# Substitutions in a minibinder directed at dipicolinate synthase subunit B

The binder covers a largely hydrophobic surface of dipicolinate synthase subunit B from Eubacteriales, made up of an exposed β-strand and the helices on either side. The 89-residue minibinder pairs its second strand with the target's and lays its second and third helices against the flanks. All structures and binding effects described here are computed, and none has been measured.

Target sequence, possibly a single domain: MAVKSSLRVHLPVLLTIATNDALAASAQNIGRLLNVKNVFFTPFRQDNHEKKPASLVADFTLLPKAVEAALEGRQLQPVLLAPAKRTGA

Starting binder: GSEEEEEEAERLEEEIEELAEEMRREGRDLKVRRKLLDRLVKRFEELAKLEPAEPQVAPFEVIDDEGRPLRIVFFSDKAIEKVVEELLN

A model of the two together, with the target as the first chain:
Amino acid sequence: MAVKSSLRVHLPVLLTIATNDALAASAQNIGRLLNVKNVFFTPFRQDNHEKKPASLVADFTLLPKAVEAALEGRQLQPVLLAPAKRTGA
Amino acid sequence: GSEEEEEEAERLEEEIEELAEEMRREGRDLKVRRKLLDRLVKRFEELAKLEPAEPQVAPFEVIDDEGRPLRIVFFSDKAIEKVVEELLN
Repeated sequence: MAVKSSLRVHLPVLLTIATNDALAASAQNIGRLLNVKNVFFTPFRQDNHEKKPASLVADFTLLPKAVEAALEGRQLQPVLLAPAKRTGA
Repeated sequence: GSEEEEEEAERLEEEIEELAEEMRREGRDLKVRRKLLDRLVKRFEELAKLEPAEPQVAPFEVIDDEGRPLRIVFFSDKAIEKVVEELLN
């Protein structure tokens, strides 16, 4: 058993973000995290695309389903949601 | 913010720690797990309203049937850099 594979055996983590500059200053870091094995995201959206266009906030009501998916090694999809304030018919 | 906002954030963090302890004790029961996750959702929602920034939330873990922990992390703009460093070495 090689314990040198710690990078491949990262503890699974579910990230639930509320980040004002996700599509600006933090965009590179979020992009890097999206490409990490065993890192999952509670799906997120622009919470106010008109007044805070760079802000992303997780849909917290999806957290339990995101946990279930992550426990099976899967990212709950879609990870990028439509803006929360628009009324879908 | 205000002294009231700081007190509220601390109270939320304490409540999250209590939920985490209960999850460790009883979270193998799927009905209990779901109820605790729903309560965690409410605390995350309130933390996000107070500020998008820097909650000092202890790790919240859900243990799967094989004994593996899944960490659930709430974080903001500046915490993202720390998470990247931790996960990417």

Each mutant is built on, and compared with, the best binder so far, called the working design. Substitutions are always in the binder.

## Leucine in place of Phe75, glutamine in place of Glu81

Phe75 packs against target Leu15 and Ile17 and makes backbone hydrogen bonds to target Thr16 and Ala18, while Glu81 grazes target Asn29. The predicted effect is strongly negative. Leucine keeps the same partners and glutamine hydrogen-bonds to target Asn29, but binder Leu40 and Phe44 lose target Leu63. Neither substitution can be singled out.

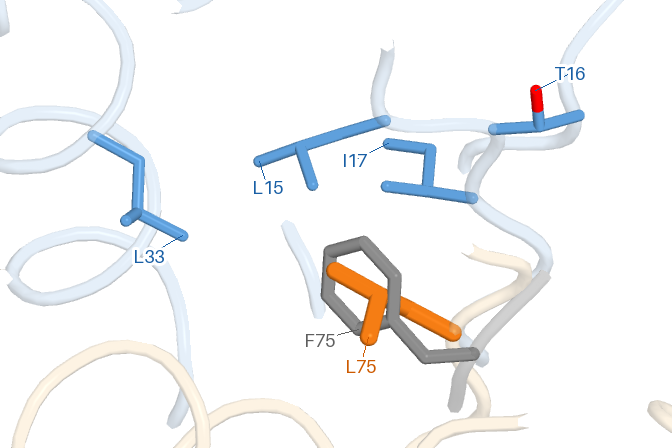
Leucine in place of Phe75 near target Leu15, Thr16, Ile17 and Leu33, with the old side chain gray, the new one orange and target residues blue. These views use one predicted model apiece and draw its polar contacts as dashes; a bond that most other predictions lack is treated as absent in the text.

## Methionine in place of Phe44, isoleucine in place of Ser76

Phe44, in the second helix, rests on target Thr16, Phe60 and Leu63; the loop residue Ser76 only brushes target Ala18 and Thr19. The modelled interaction gets much weaker. Methionine retains only Phe60, and isoleucine adds no firm contact. A flexible chain may fill this site less well than a ring, although the two substitutions are not separated.

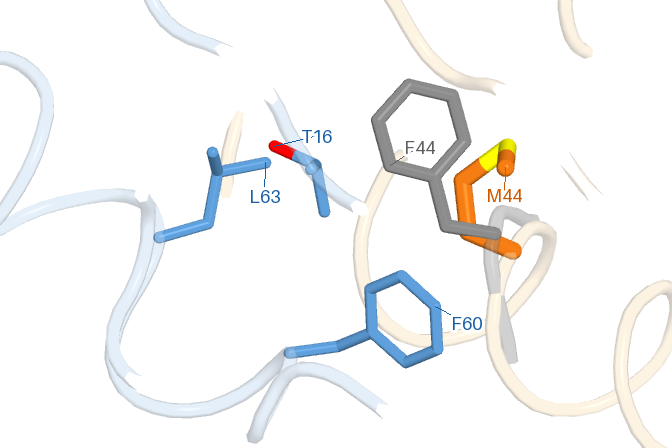
Methionine in place of Phe44, with target Thr16, Phe60 and Leu63.

## Phenylalanine in place of Arg34, tyrosine in place of Leu87

Arg34 lies against target Pro64, and Leu87, in the third helix, against target Val13. Together the substitutions are predicted to destabilize the complex greatly. Phenylalanine meets target Val67 and tyrosine adds target Val39, but binder Leu37 loses target Pro64 and Val67. The rings may displace existing packing.

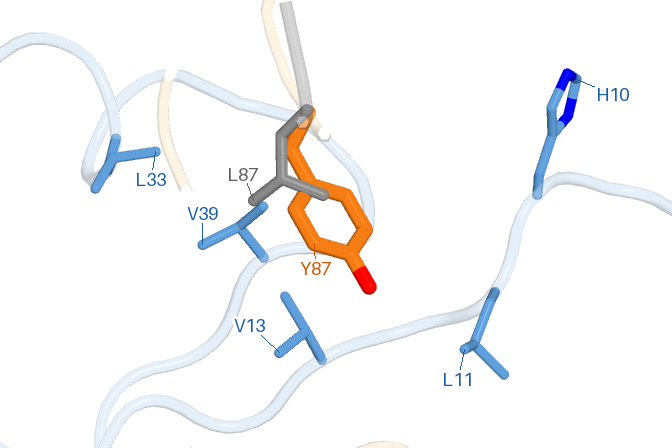
Tyrosine in place of Leu87, near target Val13, Leu33 and Val39.

## Alanine in place of Pro52

Pro52 sits in a loop without lasting target contact. The predicted effect is neutral, and the substitution is not kept. Alanine is equally remote from the target, which probably explains the tolerance.

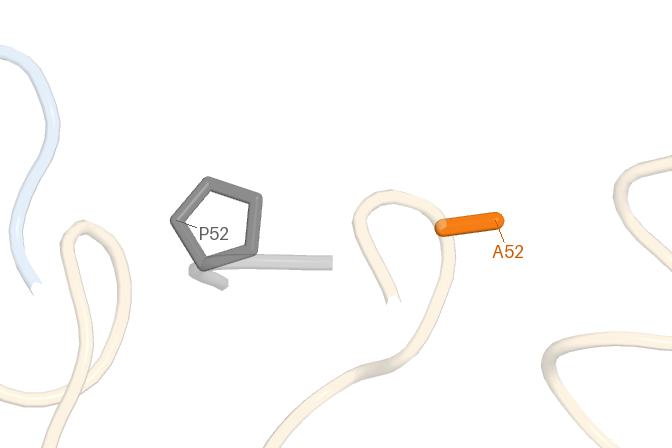
Alanine in place of Pro52, with the old binder laid onto the new pose and no target residue close enough to draw.

## Phenylalanine in place of Arg71, methionine in place of Ile72

In the pairing strand, Arg71 makes backbone hydrogen bonds to target Pro12 and Leu14, and Ile72 packs on target Val67. This mutant has a large negative predicted effect. The bond to Pro12 disappears, and methionine trades Val67 for target Leu14. One or both substitutions may loosen the strand pairing.

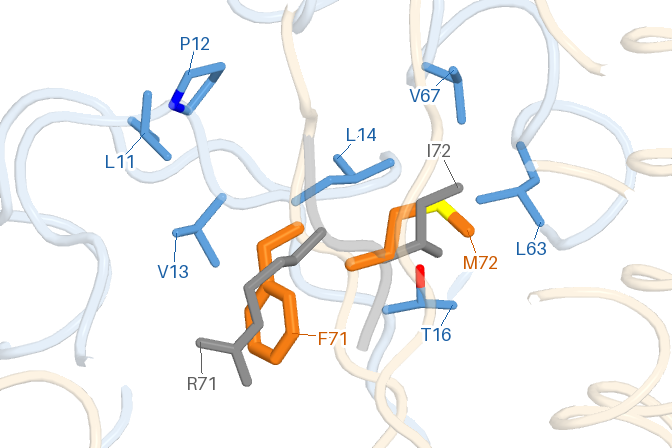
Phenylalanine and methionine in place of Arg71 and Ile72, near target Pro12, Leu14 and Val67.

## Arginine in place of Asp77

Asp77, in the third helix, touches target Thr19 and Asn20 and hydrogen-bonds to the latter's backbone, close to the like-charged target Asp21. With arginine, the modelled interaction becomes far weaker. The new side chain reaches Asp21 but gives up the other contacts, suggesting that a short hydrogen-bond acceptor matters more here than complementary charge.

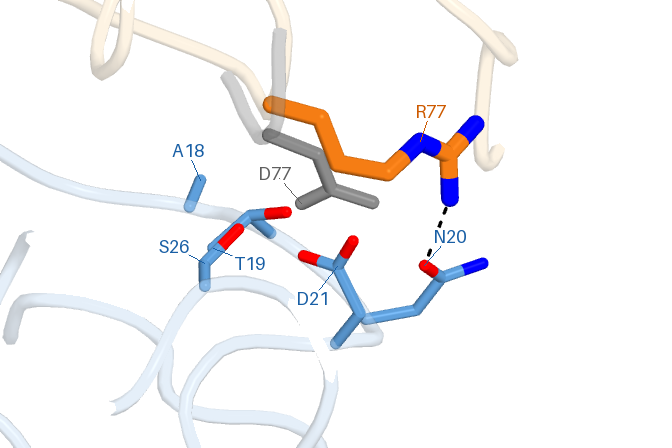
Arginine in place of Asp77, with target Thr19, Asn20 and Asp21.

## Tyrosine in place of Phe44

This substitution adds a hydroxyl to the ring that contacts target Thr16, Phe60 and Leu63. It is predicted to destabilize the complex severely. Tyrosine holds no stable target contact, and binder Leu40 and Ala48 also lose theirs. The greasy site probably cannot accommodate the polar tip.

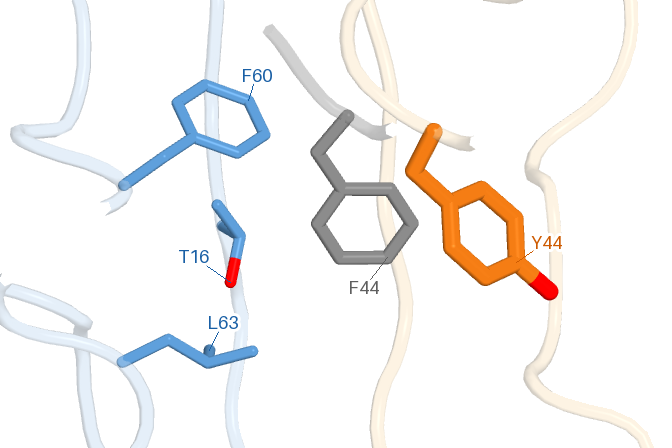
Tyrosine in place of Phe44, with target Thr16, Phe60 and Leu63.

## Leucine in place of Val73

Val73 packs on target Val13 and Leu15, with backbone hydrogen bonds to target Leu14 and Thr16. The modelled interaction is essentially unchanged, and valine stays. Leucine preserves all these contacts, so a slightly larger aliphatic group appears to fit.

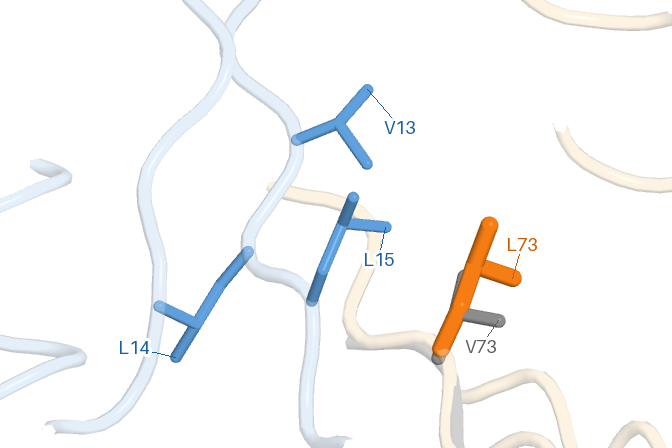
Leucine in place of Val73, beside target Val13, Leu14 and Leu15.

## Arginine in place of Glu45

Glu45, in the second helix, leans on target Phe60. Reversing its charge has a strongly negative predicted effect. The mutant cannot be placed reliably on the target, so its contacts offer no explanation.

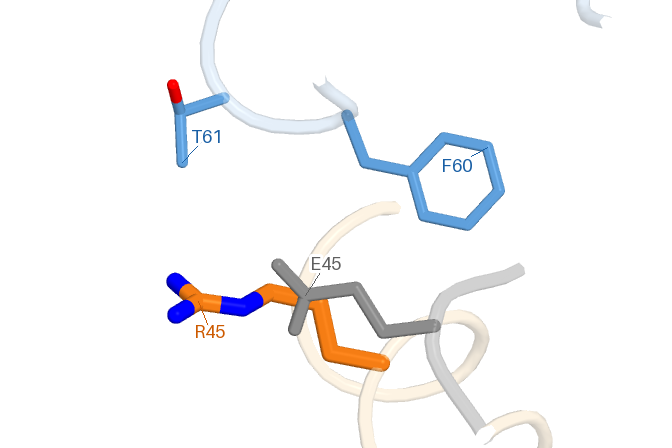
Arginine in place of Glu45, near target Phe60 and Thr61.

## Aspartate in place of Leu37, glutamate in place of Leu88

Leu37 covers target Pro64 and Val67; on the opposite flank, Leu88 meets target Arg32 and Val36. The pair is predicted to destabilize the complex greatly, and the binding geometry becomes uncertain. Burying carboxylates against mostly nonpolar surfaces is a plausible cost, though either could be responsible.

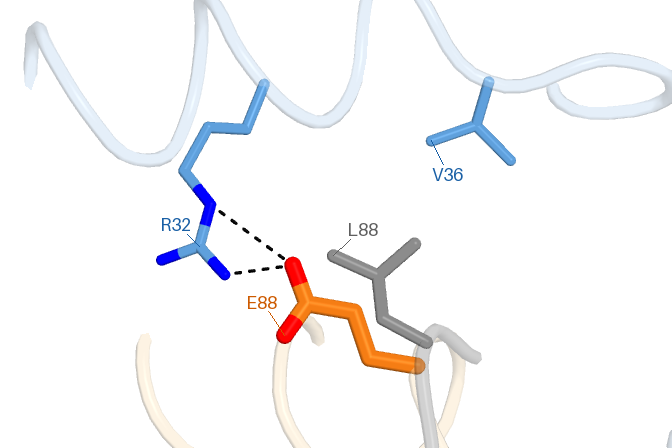
Glutamate in place of Leu88, with target Arg32 and Val36.

## Valine in place of Pro69

Pro69, early in the pairing strand, packs against target Leu11. The modelled interaction gets stronger, and this mutant becomes the working design. Valine itself only skims target Pro12 and Leu71, but binder Arg33 gains a salt bridge to target Glu68, binder Arg68 reaches target Leu71, and binder Leu70 adds target Leu14. Valine suits β-strands better than proline and may let its neighbours settle into place.

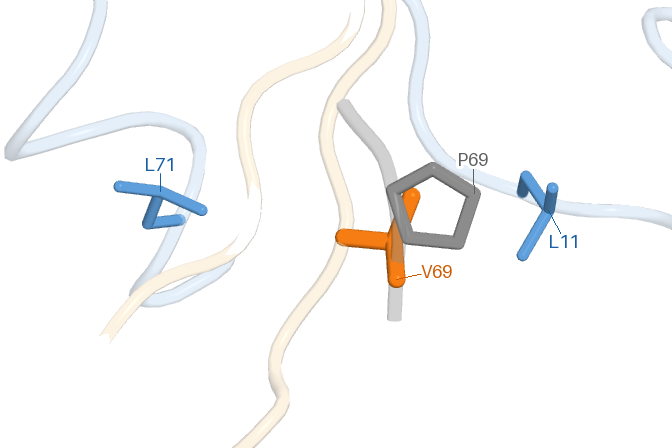
Valine in place of Pro69, with target Leu11 and Leu71.

## Tryptophan in place of Ile72, tyrosine in place of Val73

These adjacent strand residues face different partners: target Val67 for Ile72, and target Val13 and Leu15 for Val73. The predicted effect is negative and large, with no dependable model of the complex. One or both rings may be too bulky for the strands to pair.

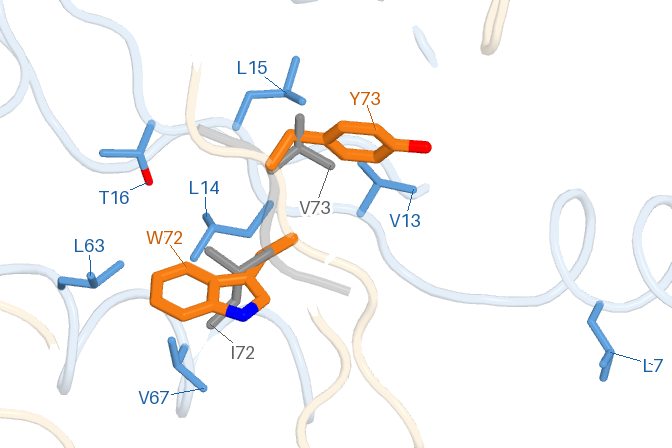
Tryptophan and tyrosine in place of Ile72 and Val73, near target Val13, Leu15 and Val67.

## Tryptophan in place of Leu70

Leu70 sits between the target's strand and helix, touching target Pro12, Val13, Leu14, Val67, Ala70 and Leu71. Tryptophan makes the modelled interaction much weaker. It keeps only Pro12 and Leu71, and binder Arg33 loses its salt bridge. The indole is probably too large for this pocket.

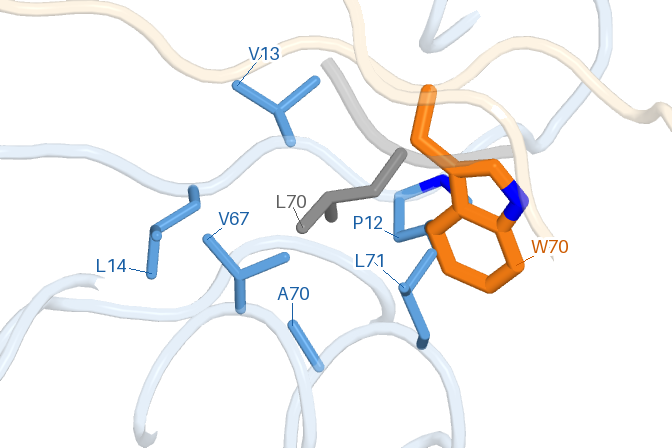
Tryptophan in place of Leu70, among target Pro12, Val13, Leu14, Val67, Ala70 and Leu71.

## Alanine in place of Glu86

In the working design, Glu86 of the third helix touches target Leu7. Predicted stability stays about level, and the substitution is not adopted. Alanine contacts target Lys4 and Leu7, so the carboxylate seems dispensable.

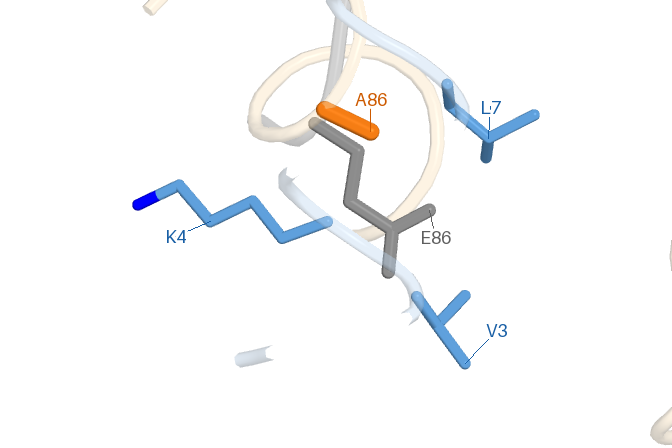
Alanine in place of Glu86, with target Val3, Lys4 and Leu7.

## Serine in place of Arg68

Arg68, in the pairing strand, lies against target Leu71. Shortening it is predicted to destabilize the complex, though less than the other unfavorable substitutions so far. Serine makes no persistent contact, and the bridge from binder Arg33 to target Glu68 is lost. Arginine's long stem probably helps cover the leucine.

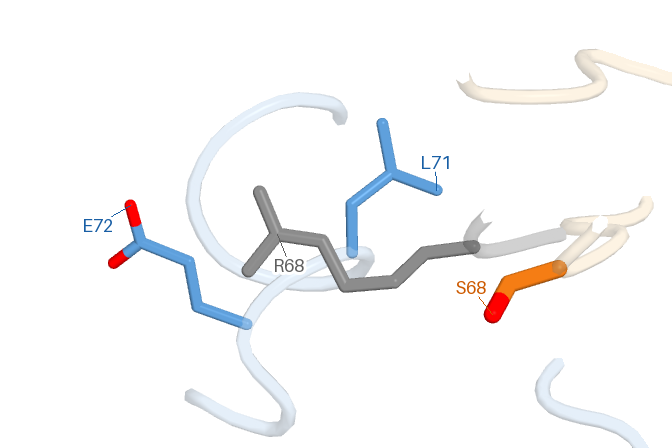
Serine in place of Arg68, near target Leu71 and Glu72.

## Valine in place of Asp38

Asp38, in the second helix, makes only glancing contact with target Pro64. The predicted effect is strongly negative. Valine's contact is just as slight and does not explain the loss. Binder Leu40 leaves target Leu63 and binder Arg34 takes over the salt bridge from Arg33, so the helix may have shifted.

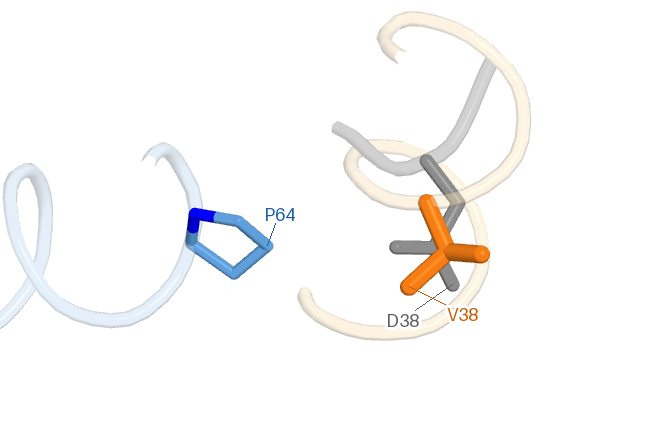
Valine in place of Asp38, beside target Pro64.

## Isoleucine in place of Val73, alanine in place of Phe75

Both positions pair with the target's strand, Val73 packing on target Val13 and Leu15, and Phe75 on target Leu15 and Ile17. The combination is predicted to stabilize the complex and becomes the working design. Both new residues keep those partners and their backbone hydrogen bonds, while binder Leu37 gains target Leu63 and binder Asp64 gains target Leu71. Redistributing bulk along the strand may improve the fit, but neither substitution is tested alone.

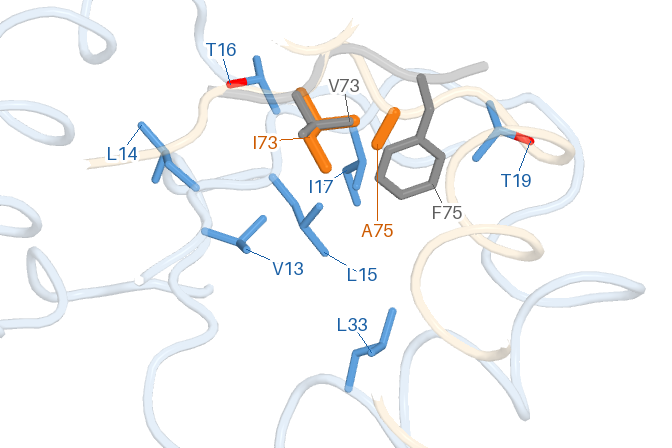
Isoleucine and alanine in place of Val73 and Phe75, with target Val13, Leu15 and Ile17.

## Glycine in place of Asp77

Asp77 now hydrogen-bonds to target Thr19 and Ser26, still near target Asp21. Without its side chain, the modelled interaction gets much weaker. Glycine offers only a backbone bond to Thr19. As with arginine, removing the like charge apparently fails to compensate for losing aspartate's hydrogen bonding.

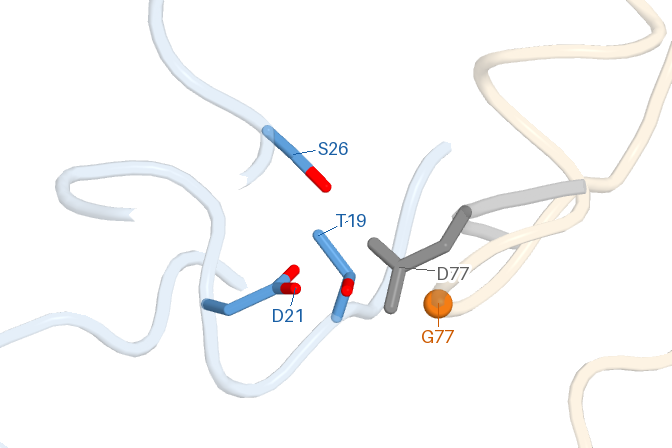
Glycine in place of Asp77, with target Thr19, Asp21 and Ser26.

## Tyrosine in place of Arg33

Arg33, in the second helix, forms the salt bridge with target Glu68. Tyrosine is predicted to destabilize the complex substantially. It only grazes target Val67, and although binder Arg34 picks up Glu68, binder Phe44 loses target Leu63 and binder Glu51 loses its bridge to target Lys52. The original ion pair may help position the helix.

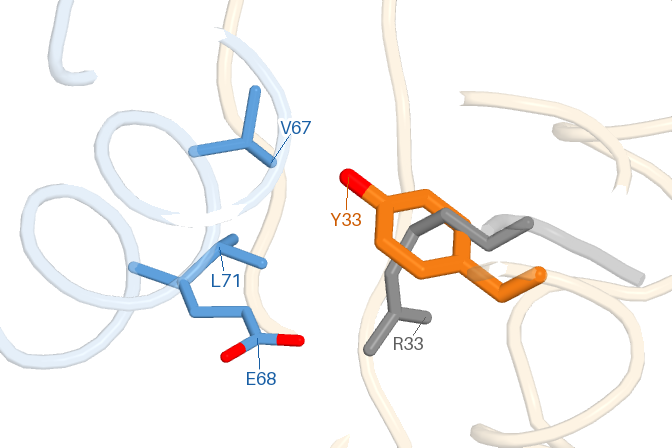
Tyrosine in place of Arg33, near target Val67, Glu68 and Leu71.

## The resulting design and what the target asks of a binder

The best design carries valine in place of Pro69, isoleucine in place of Val73 and alanine in place of Phe75. Its interface is confidently modelled, and its predicted interaction is stronger than the starting binder's.

Final binder: GSEEEEEEAERLEEEIEELAEEMRREGRDLKVRRKLLDRLVKRFEELAKLEPAEPQVAPFEVIDDEGRVLRIIFASDKAIEKVVEELLN

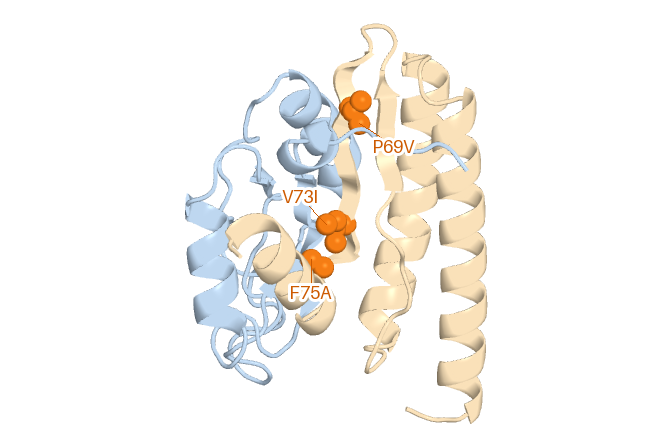
The final complex, with the target pale blue, the binder pale orange and side chains that differ from the start as orange spheres.

The predictions favor a binder strand whose backbone, at positions 71, 73 and 75, pairs with the target from Pro12 to Ala18. Its packing side chains are best kept aliphatic: valine at 69, leucine in the pocket at 70, isoleucine at 72, and isoleucine at 73 combined with alanine at 75. On the flanks, binder Leu37, Val41 and Phe44 cover the target patch of Phe60, Leu63, Pro64 and Val67, while binder Ile80, Val83 and Val84 cover target Ile30 and Leu33.

Around this core, the models prefer binder Arg33 opposite target Glu68, binder Arg68 over target Leu71, and binder Asp77 bonding to target Thr19 and Ser26. Acidic residues are best retained at binder positions 38 and 45, for reasons that remain unclear, whereas 52 and 86 tolerate alanine. The predictions argue against larger rings in the pairing strand, a hydroxyl on the ring at 44, and acids replacing the leucines at 37 and 88 together.